# Nanobody design against a deazaflavin-dependent oxidoreductase

The target is a bacterial deazaflavin-dependent oxidoreductase of the nitroreductase family.

Target sequence: MTAKGAKSGEAITTPLVCGREGEDCIVVGSKGGAPTHPTWLGNIKANPEVEVEVPTDGGTEKFKARAHVVDDRAERDRLYAEMTKIWPPFADYQKRTDRLIPVVRLERHQ

Starting nanobody, numbered sequentially rather than by an antibody scheme: QVQLVESGGALVQPGGSLRLSCAASGFISSFQVIRWYRQAPGKEREWVAGMATFFGPTSYEDSVKGRFTISRDDARNTVYLQMNSLKPEDTAVYYCNVWRLSDYWGQGTQVTVSS

Computed backbone of the complex, before any changes:
Amino acid sequence: MTAKGAKSGEAITTPLVCGREGEDCIVVGSKGGAPTHPTWLGNIKANPEVEVEVPTDGGTEKFKARAHVVDDRAERDRLYAEMTKIWPPFADYQKRTDRLIPVVRLERHQ
Amino acid sequence: QVQLVESGGALVQPGGSLRLSCAASGFISSFQVIRWYRQAPGKEREWVAGMATFFGPTSYEDSVKGRFTISRDDARNTVYLQMNSLKPEDTAVYYCNVWRLSDYWGQGTQVTVSS
């Protein structure tokens, strides 16, 4: 995911495990269970228009997306559980911190 | 299409070691997560070990931690599971799996730990 820095305005690329729901990508701000949120969370809140790059067999696919932090607790918990199926350590990361690890939907543009 | 072929399953005595291999048809570096699962007779398939390919960490199910090691060889497009100090409860079919916005599975390799 490439997002614009909230203060600098420069493009910042962060490699993330990406879940899929329909045409959308799902990412989490786990930061390995660190006590503070990742800086990219503040960046997407300030500038929610991002570029997503997904590896393919012969290269990458790129698309534009709008980032939405999932505010509904029940929906956040459902999506986090789906992400834990992809990378089981996400469950342990949530146990390591008091912060609610954010779930972010990357909604693909048309 | 991603193809995965597991090998190295065998019959071993308790306390023994095995190394499982998983040959991939595509580049391992193109997958987000690489995982090993196992399924014992009459049980559901369970996660055993995993590797996040682009930010580096490995992780293990508690009952295998310290005994099993996941690794990869990008030049050979092969993933490994080194299994040490094997116990009868490790008896299962072991499956290689990769994640890239969907699951891709191998057909499995049988590991039997018996005296």
């Amino acid at each position: 995911m490439t997002a614009k820095g909230a203060k600098s305005g420069e493009a910042i690329t962060t490699p993330l495990v990406c879940g899929r729901e329909g045409e959308d990508c799902i990412v989490v701000g786990s930061k390995g269970g660190a006590p503070t949120h990742p800086t990219w969370l503040g960046n997407i809140k300030a500038n929610p228009e991002v570029e997503v790059e997904v590896p393919t067999d012969g290269g990458t696919e790129k698309f534009k997306a709008r980032a939405h932090v999932v505010d509904d607790r029940a929906e956040r918990d459902r999506l986090y559980a789906e992400m834990t199926k992809i990378w089981p350590p996400f469950a342990d990361y949530q146990k390591r911190t008091d912060r609610l690890i954010p779930v972010v939907r990357l909604e693909r543009h048309q | 299409q991603v193809q995965l072929v597991e090998s190295g399953g065998a019959l071993v005595q308790p306390g023994g070691s095995l190394r499982l291999s998983c040959a991939a048809s595509g580049f391992i570096s193109s997958f987000q997560v690489i995982r090993w699962y196992r399924q014992a007779p009459g049980k559901e398939r369970e996660w055993v070990a995993g590797m996040a390919t682009f930010f580096g960490p490995t992780s293990y199910e508690d009952s295998v931690k310290g005994r099993f090691t996941i690794s990869r060889d990008d030049a050979r497009n092969t993933v490994y599971l080194q299994m040490n100090s094997l116990k009868p409860e490790d008896t299962a079919v072991y499956y290689c799996n990769v994640w890239r916005l969907s699951d891709y599975w191998g057909q499995g390799t049988q590991v039997t730990v018996s005296s």

Every structure and binding effect described here is predicted by computation, not measured.

## The binder loops around target C18 and P55

The first mutant changes the binder from S to I at position 30, G to Y at position 50 and L to I at position 101. Predicted affinity falls sharply. Originally, S30 grazes target P55 and T56, G50 grazes target W87, and L101 rests on target C18, R20 and V54. The mutant has no reliable pose, so crowding by the tyrosine is only a guess.

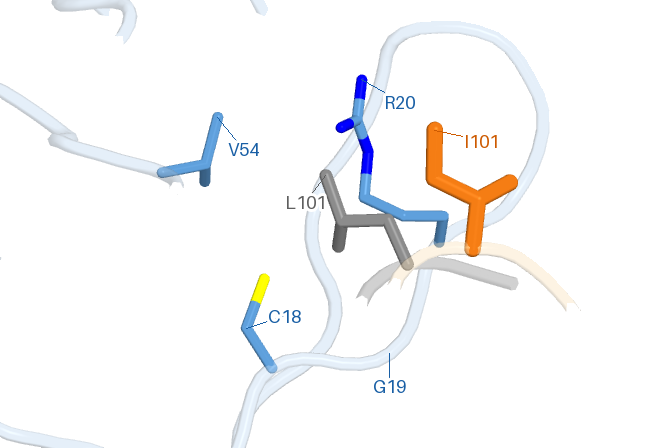
L to I at position 101 near target C18, R20 and V54, with the old side chain gray, the new one orange and target residues blue. These views use one predicted model apiece and draw its polar contacts as dashes; the description keeps to bonds found in a majority of the models.

Changing W to Y at position 99 and L to Y at position 101, both in CDR3, is predicted to be deleterious. Y101 keeps the leucine's partners. Y99 still touches target I86 but lacks the tryptophan's hydrogen bond to the target C18 backbone, and binder R100 leaves target T56. Either loss may contribute.

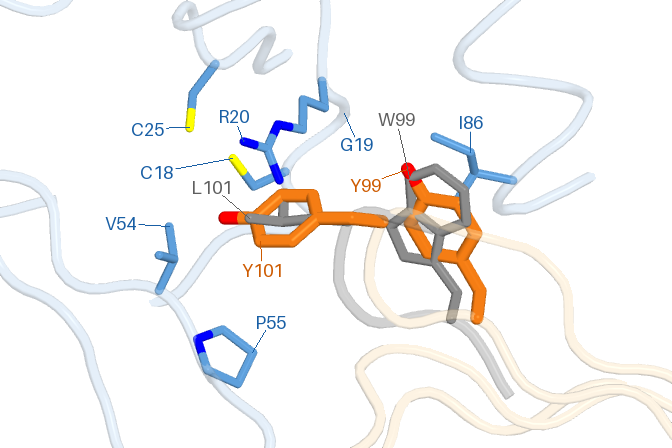
Tyrosines at positions 99 and 101, with target C18, R20, V54 and I86.

With A to M at position 52 and W to L at position 99, predicted affinity falls. M52 adds target V17 to the alanine's contact with W87, while L99 keeps target I86 but cannot donate the side-chain hydrogen bond to C18. Binder V33 and F54 both lose target V17, F54 also loses L16, and binder D62 nears the like-charged target D92. The longer methionine may be displacing its neighbours.

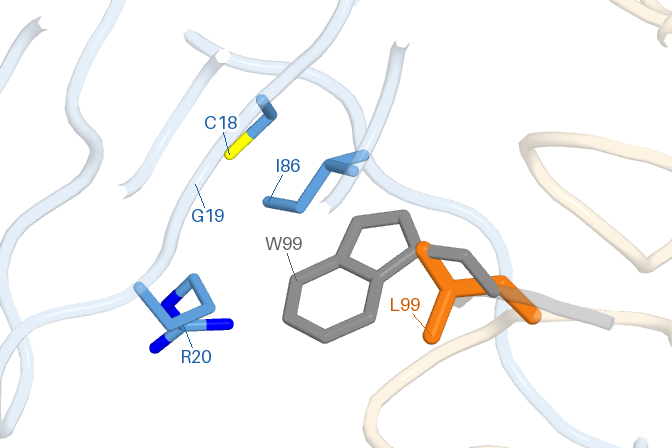
W to L at position 99, with target C18 and I86.

The next mutant combines G to P at position 50, F to L at position 55 and R to F at position 100, and is predicted to be strongly deleterious. In the parent sequence, binder F55 lies on target V17, and R100 lies against target P55 and T56 while forming a salt bridge with D57. Phenylalanine cannot pair with that charge, and proline could strain the backbone, but no dependable pose is available to check either idea.

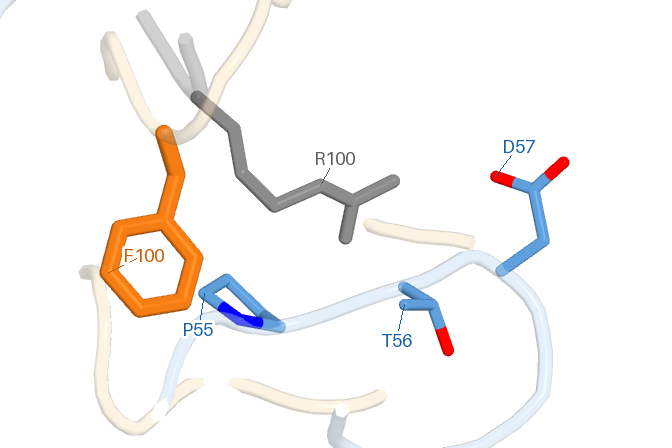
R to F at position 100, with target P55, T56 and D57.

Predicted affinity also falls steeply for V to W at position 33, F to W at position 54 and W to Y at position 99. Binder V33 normally fits against target V17 and W87, and F54 covers target P15 through V17. Two added tryptophans may overfill this region, though the mutant cannot be placed with confidence.

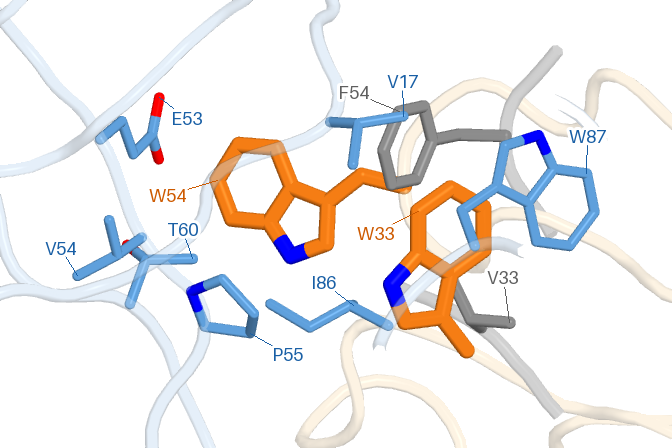
Tryptophans at positions 33 and 54, with target V17, P55 and W87.

For A to L at position 52 and L to R at position 101, predicted affinity rises. L52 touches both target V17 and W87. R101 gives up the leucine's contacts with target C18 and V54, but hydrogen-bonds to the G22 backbone and forms a salt bridge with E23. It stays against target R20 despite their shared charge. Nearby, binder Q32 and F54 gain target P55 and binder F55 gains L16, while V33 loses V17 and F54 loses P15 and L16.

Methionine at position 52 reached the same partners as leucine, which hints that the arginine's polar contacts matter, but neither mutation is tested alone. Both are carried forward in the new parent sequence.

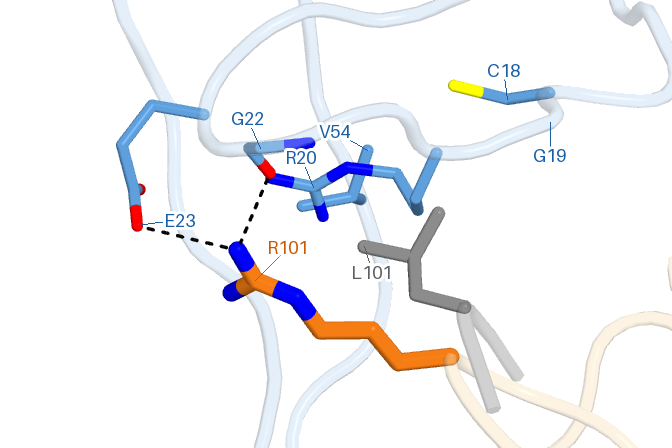
L to R at position 101, with target R20, G22 and E23.

## Position 99 and the CDR2 edge

Together, I to L at position 28, F to D at position 55 and W to F at position 99 are predicted to be neutral. Position 28 makes no lasting target contact with either residue. The parent's W99 now lacks its hydrogen bond to target C18, and F99 reproduces its packing on I86. D55 largely abandons the phenylalanine's contacts with target P15 and L16, but binder F54 shifts from target P55 onto P15, L16 and V17, perhaps compensating.

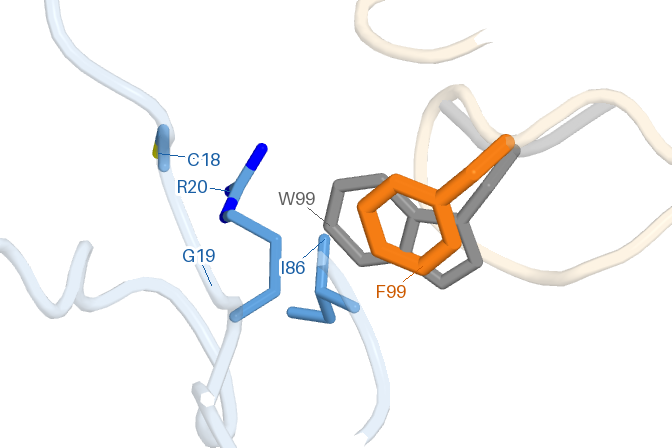
W to F at position 99, with target C18 and I86.

With just I to L at position 28 and W to F at position 99, predicted affinity again holds steady. F99 stays on target I86, and only binder F55's contact with target L16 disappears. A smaller aromatic ring appears sufficient at position 99 in this background.

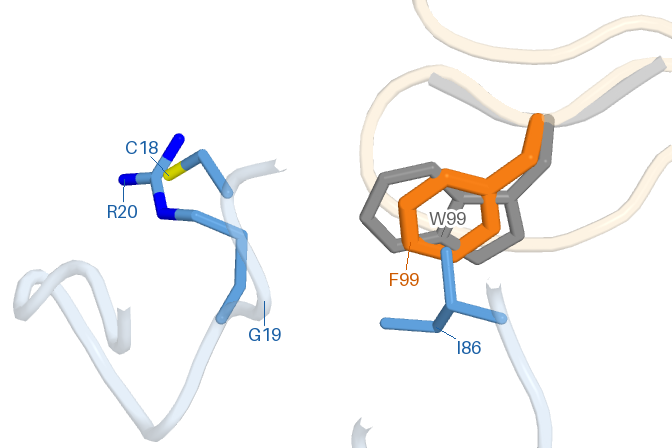
W to F at position 99, beside target C18, G19, R20 and I86.

A mutant with T to V at position 53, P to Y at position 57 and W to F at position 99 is also predicted to be neutral. Position 53 stays clear of the target, and F99 keeps target I86. Y57 packs against target W87, which proline only brushed. That gain may be offset by changes elsewhere, including binder S59 leaving target P89 and binder F55 leaving target L16.

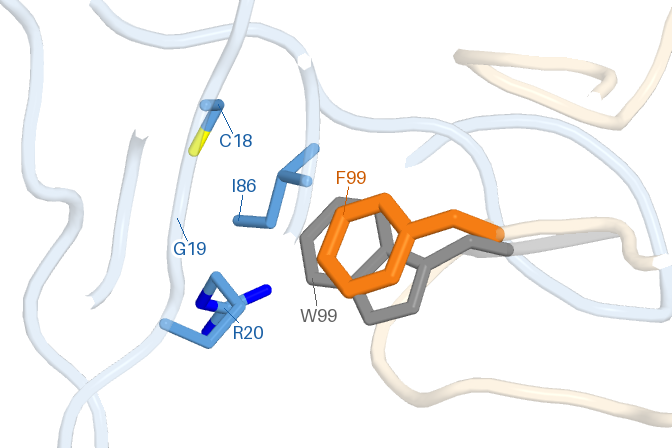
Phenylalanine replacing tryptophan at position 99, near target I86.

Pairing G to S at position 56 with P to Y at position 57 leaves predicted affinity essentially unchanged. Neither glycine nor serine holds a target contact. Y57 again meets target W87 while binder F55 loses target L16, so the added ring contact brings no net gain here.

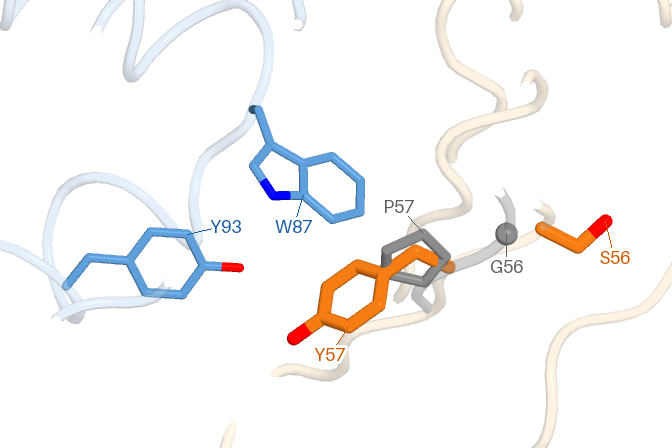
G to S at position 56 and P to Y at position 57, with target W87 and Y93.

Combining G to S at position 56, P to Y at position 57 and W to F at position 99 is likewise predicted to be neutral. Y57 lies on target W87, and both F99 and binder R35 lie on target I86. Binder F54 and F55 lose target P55 and L16, respectively. None of these neutral mutants replaces the parent sequence.

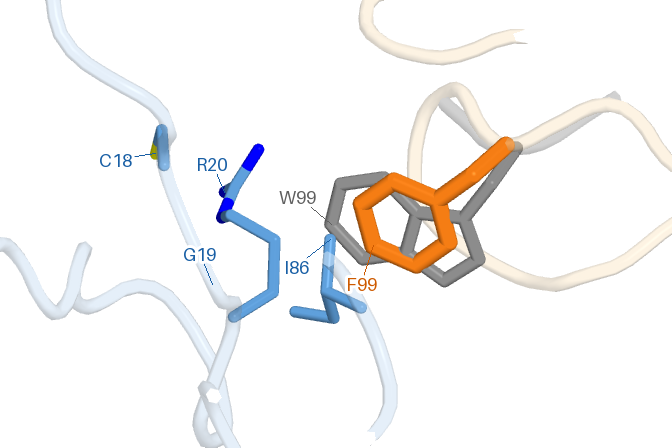
W to F at position 99, with target R20 and I86.

## The target W87 patch and the flanking charges

Predicted affinity falls sharply with V to I at position 33, W to Y at position 99 and R to G at position 101. I33 adds target V17 and I86 to the valine's contact with W87, and Y99 retains target I86. G101, however, barely reaches target R20 and loses the links to G22 and E23. Removing the arginine is the likeliest cause, although it is not isolated.

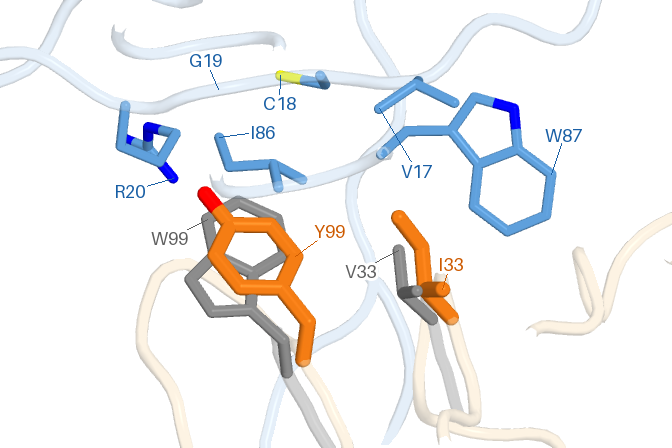
V to I at position 33 and W to Y at position 99, with target V17, I86 and W87.

G to L at position 50 with T to E at position 58 is predicted to be deleterious. L50 packs on target W87 and P89, whereas E58 loses the threonine's faint contact with W87. Binder S59 loses target P89, and binder R35 gains packing on target I86 but loses its hydrogen bond to the K85 backbone. The leucine may win its contacts at its neighbours' expense.

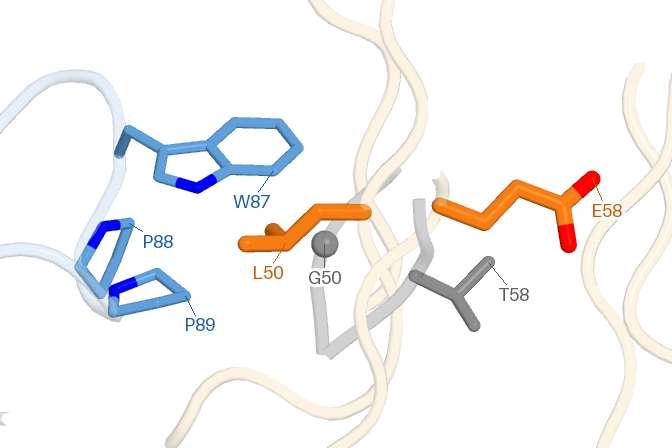
G to L at position 50 and T to E at position 58, with target W87, P88 and P89.

When S to T at position 30, L to F at position 52 and R to K at position 100 are combined, predicted affinity falls a long way. No trustworthy pose emerges. Phenylalanine may be too bulky for the leucine's place on target V17 and W87. Lysine keeps the charge facing target D57, but lacks arginine's reach and flat guanidinium group.

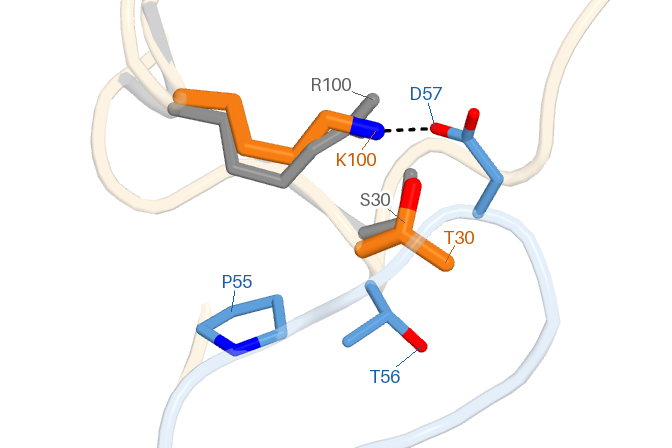
S to T at position 30 and R to K at position 100, with target P55, T56 and D57.

The combination of I to L at position 28, F to D at position 55 and P to Y at position 57 is predicted to be beneficial. L28 remains away from the target, D55 gives up target P15 and L16, and Y57 packs on target W87. Binder F54 moves from target P55 to P15. Each mutation has already appeared in a neutral mutant, so the gain seems to depend on the combination, and the contacts do not fully explain it. This mutant becomes the parent sequence.

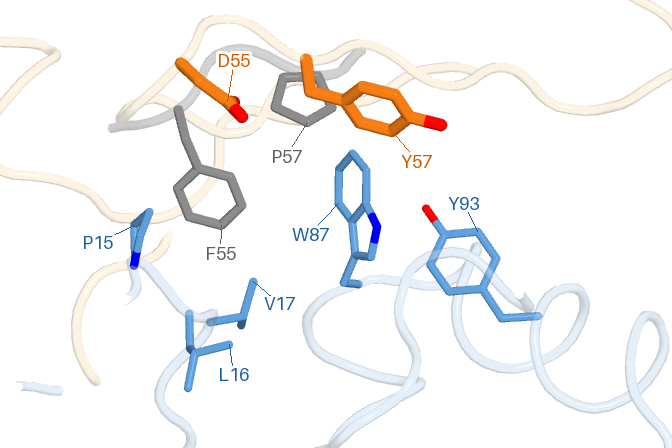
F to D at position 55 and P to Y at position 57, with target P15, L16 and W87.

Changing R to S at position 35, G to K at position 50 and S to N at position 59 is predicted to be severely deleterious. Serine is probably too short for R35's hydrogen bonds to the backbone of target K85 and I86. K50 would put a charge beside target W87, and N59 alters a contact with W87 and P89. The pose is too uncertain to separate these effects.

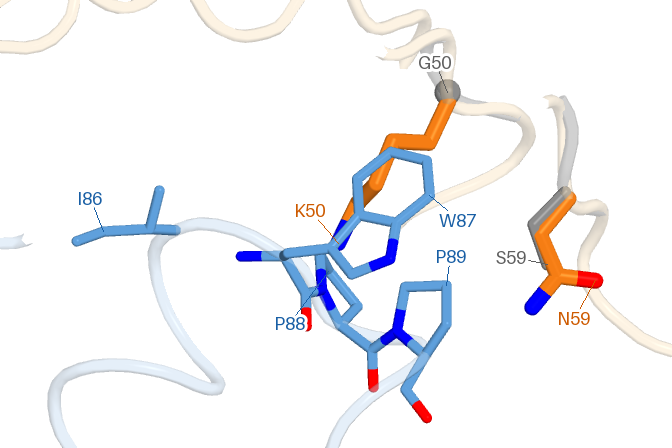
G to K at position 50 and S to N at position 59, with the mutant overlaid on the earlier pose near target W87 and P89.

## The interface as a whole

The best design carries L28, L52, D55, Y57 and R101. Its predicted affinity is far above that of the starting nanobody, and its interface is modelled with confidence.

Final sequence: QVQLVESGGALVQPGGSLRLSCAASGFLSSFQVIRWYRQAPGKEREWVAGMLTFDGYTSYEDSVKGRFTISRDDARNTVYLQMNSLKPEDTAVYYCNVWRRSDYWGQGTQVTVSS

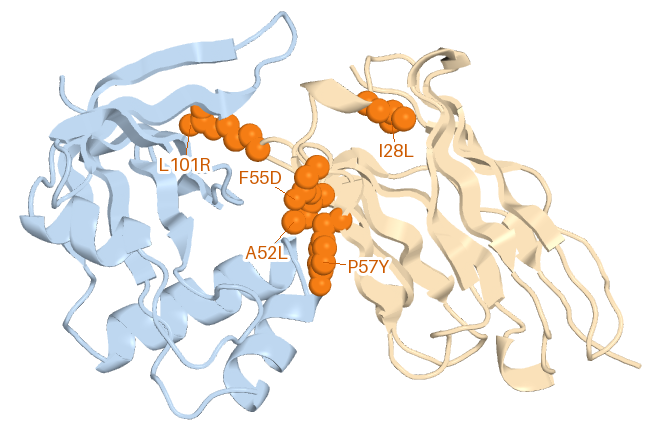
The final complex, with the target pale blue, the binder pale orange and changed side chains as orange spheres.

The predictions favor close packing around target W87 by binder V33, L52, Y57 and S59, with framework W47 on target P88 and P89 and binder F54 on target P15. Position 99 suits tryptophan against target C18 and I86, and phenylalanine was tolerated before the last accepted mutations.

Polar contacts frame this patch. Binder Q32 hydrogen-bonds to the target C18 backbone, and R35 to that of target K85 and I86. Binder R100 pairs with target D57, and R101 reaches the target G22 backbone, although its salt bridge to E23 is absent from the final model.

The predictions argue against replacing these three arginines, substituting G50, or placing large aromatics at positions 33 and 52. All those changes came with other mutations, so their individual costs remain uncertain.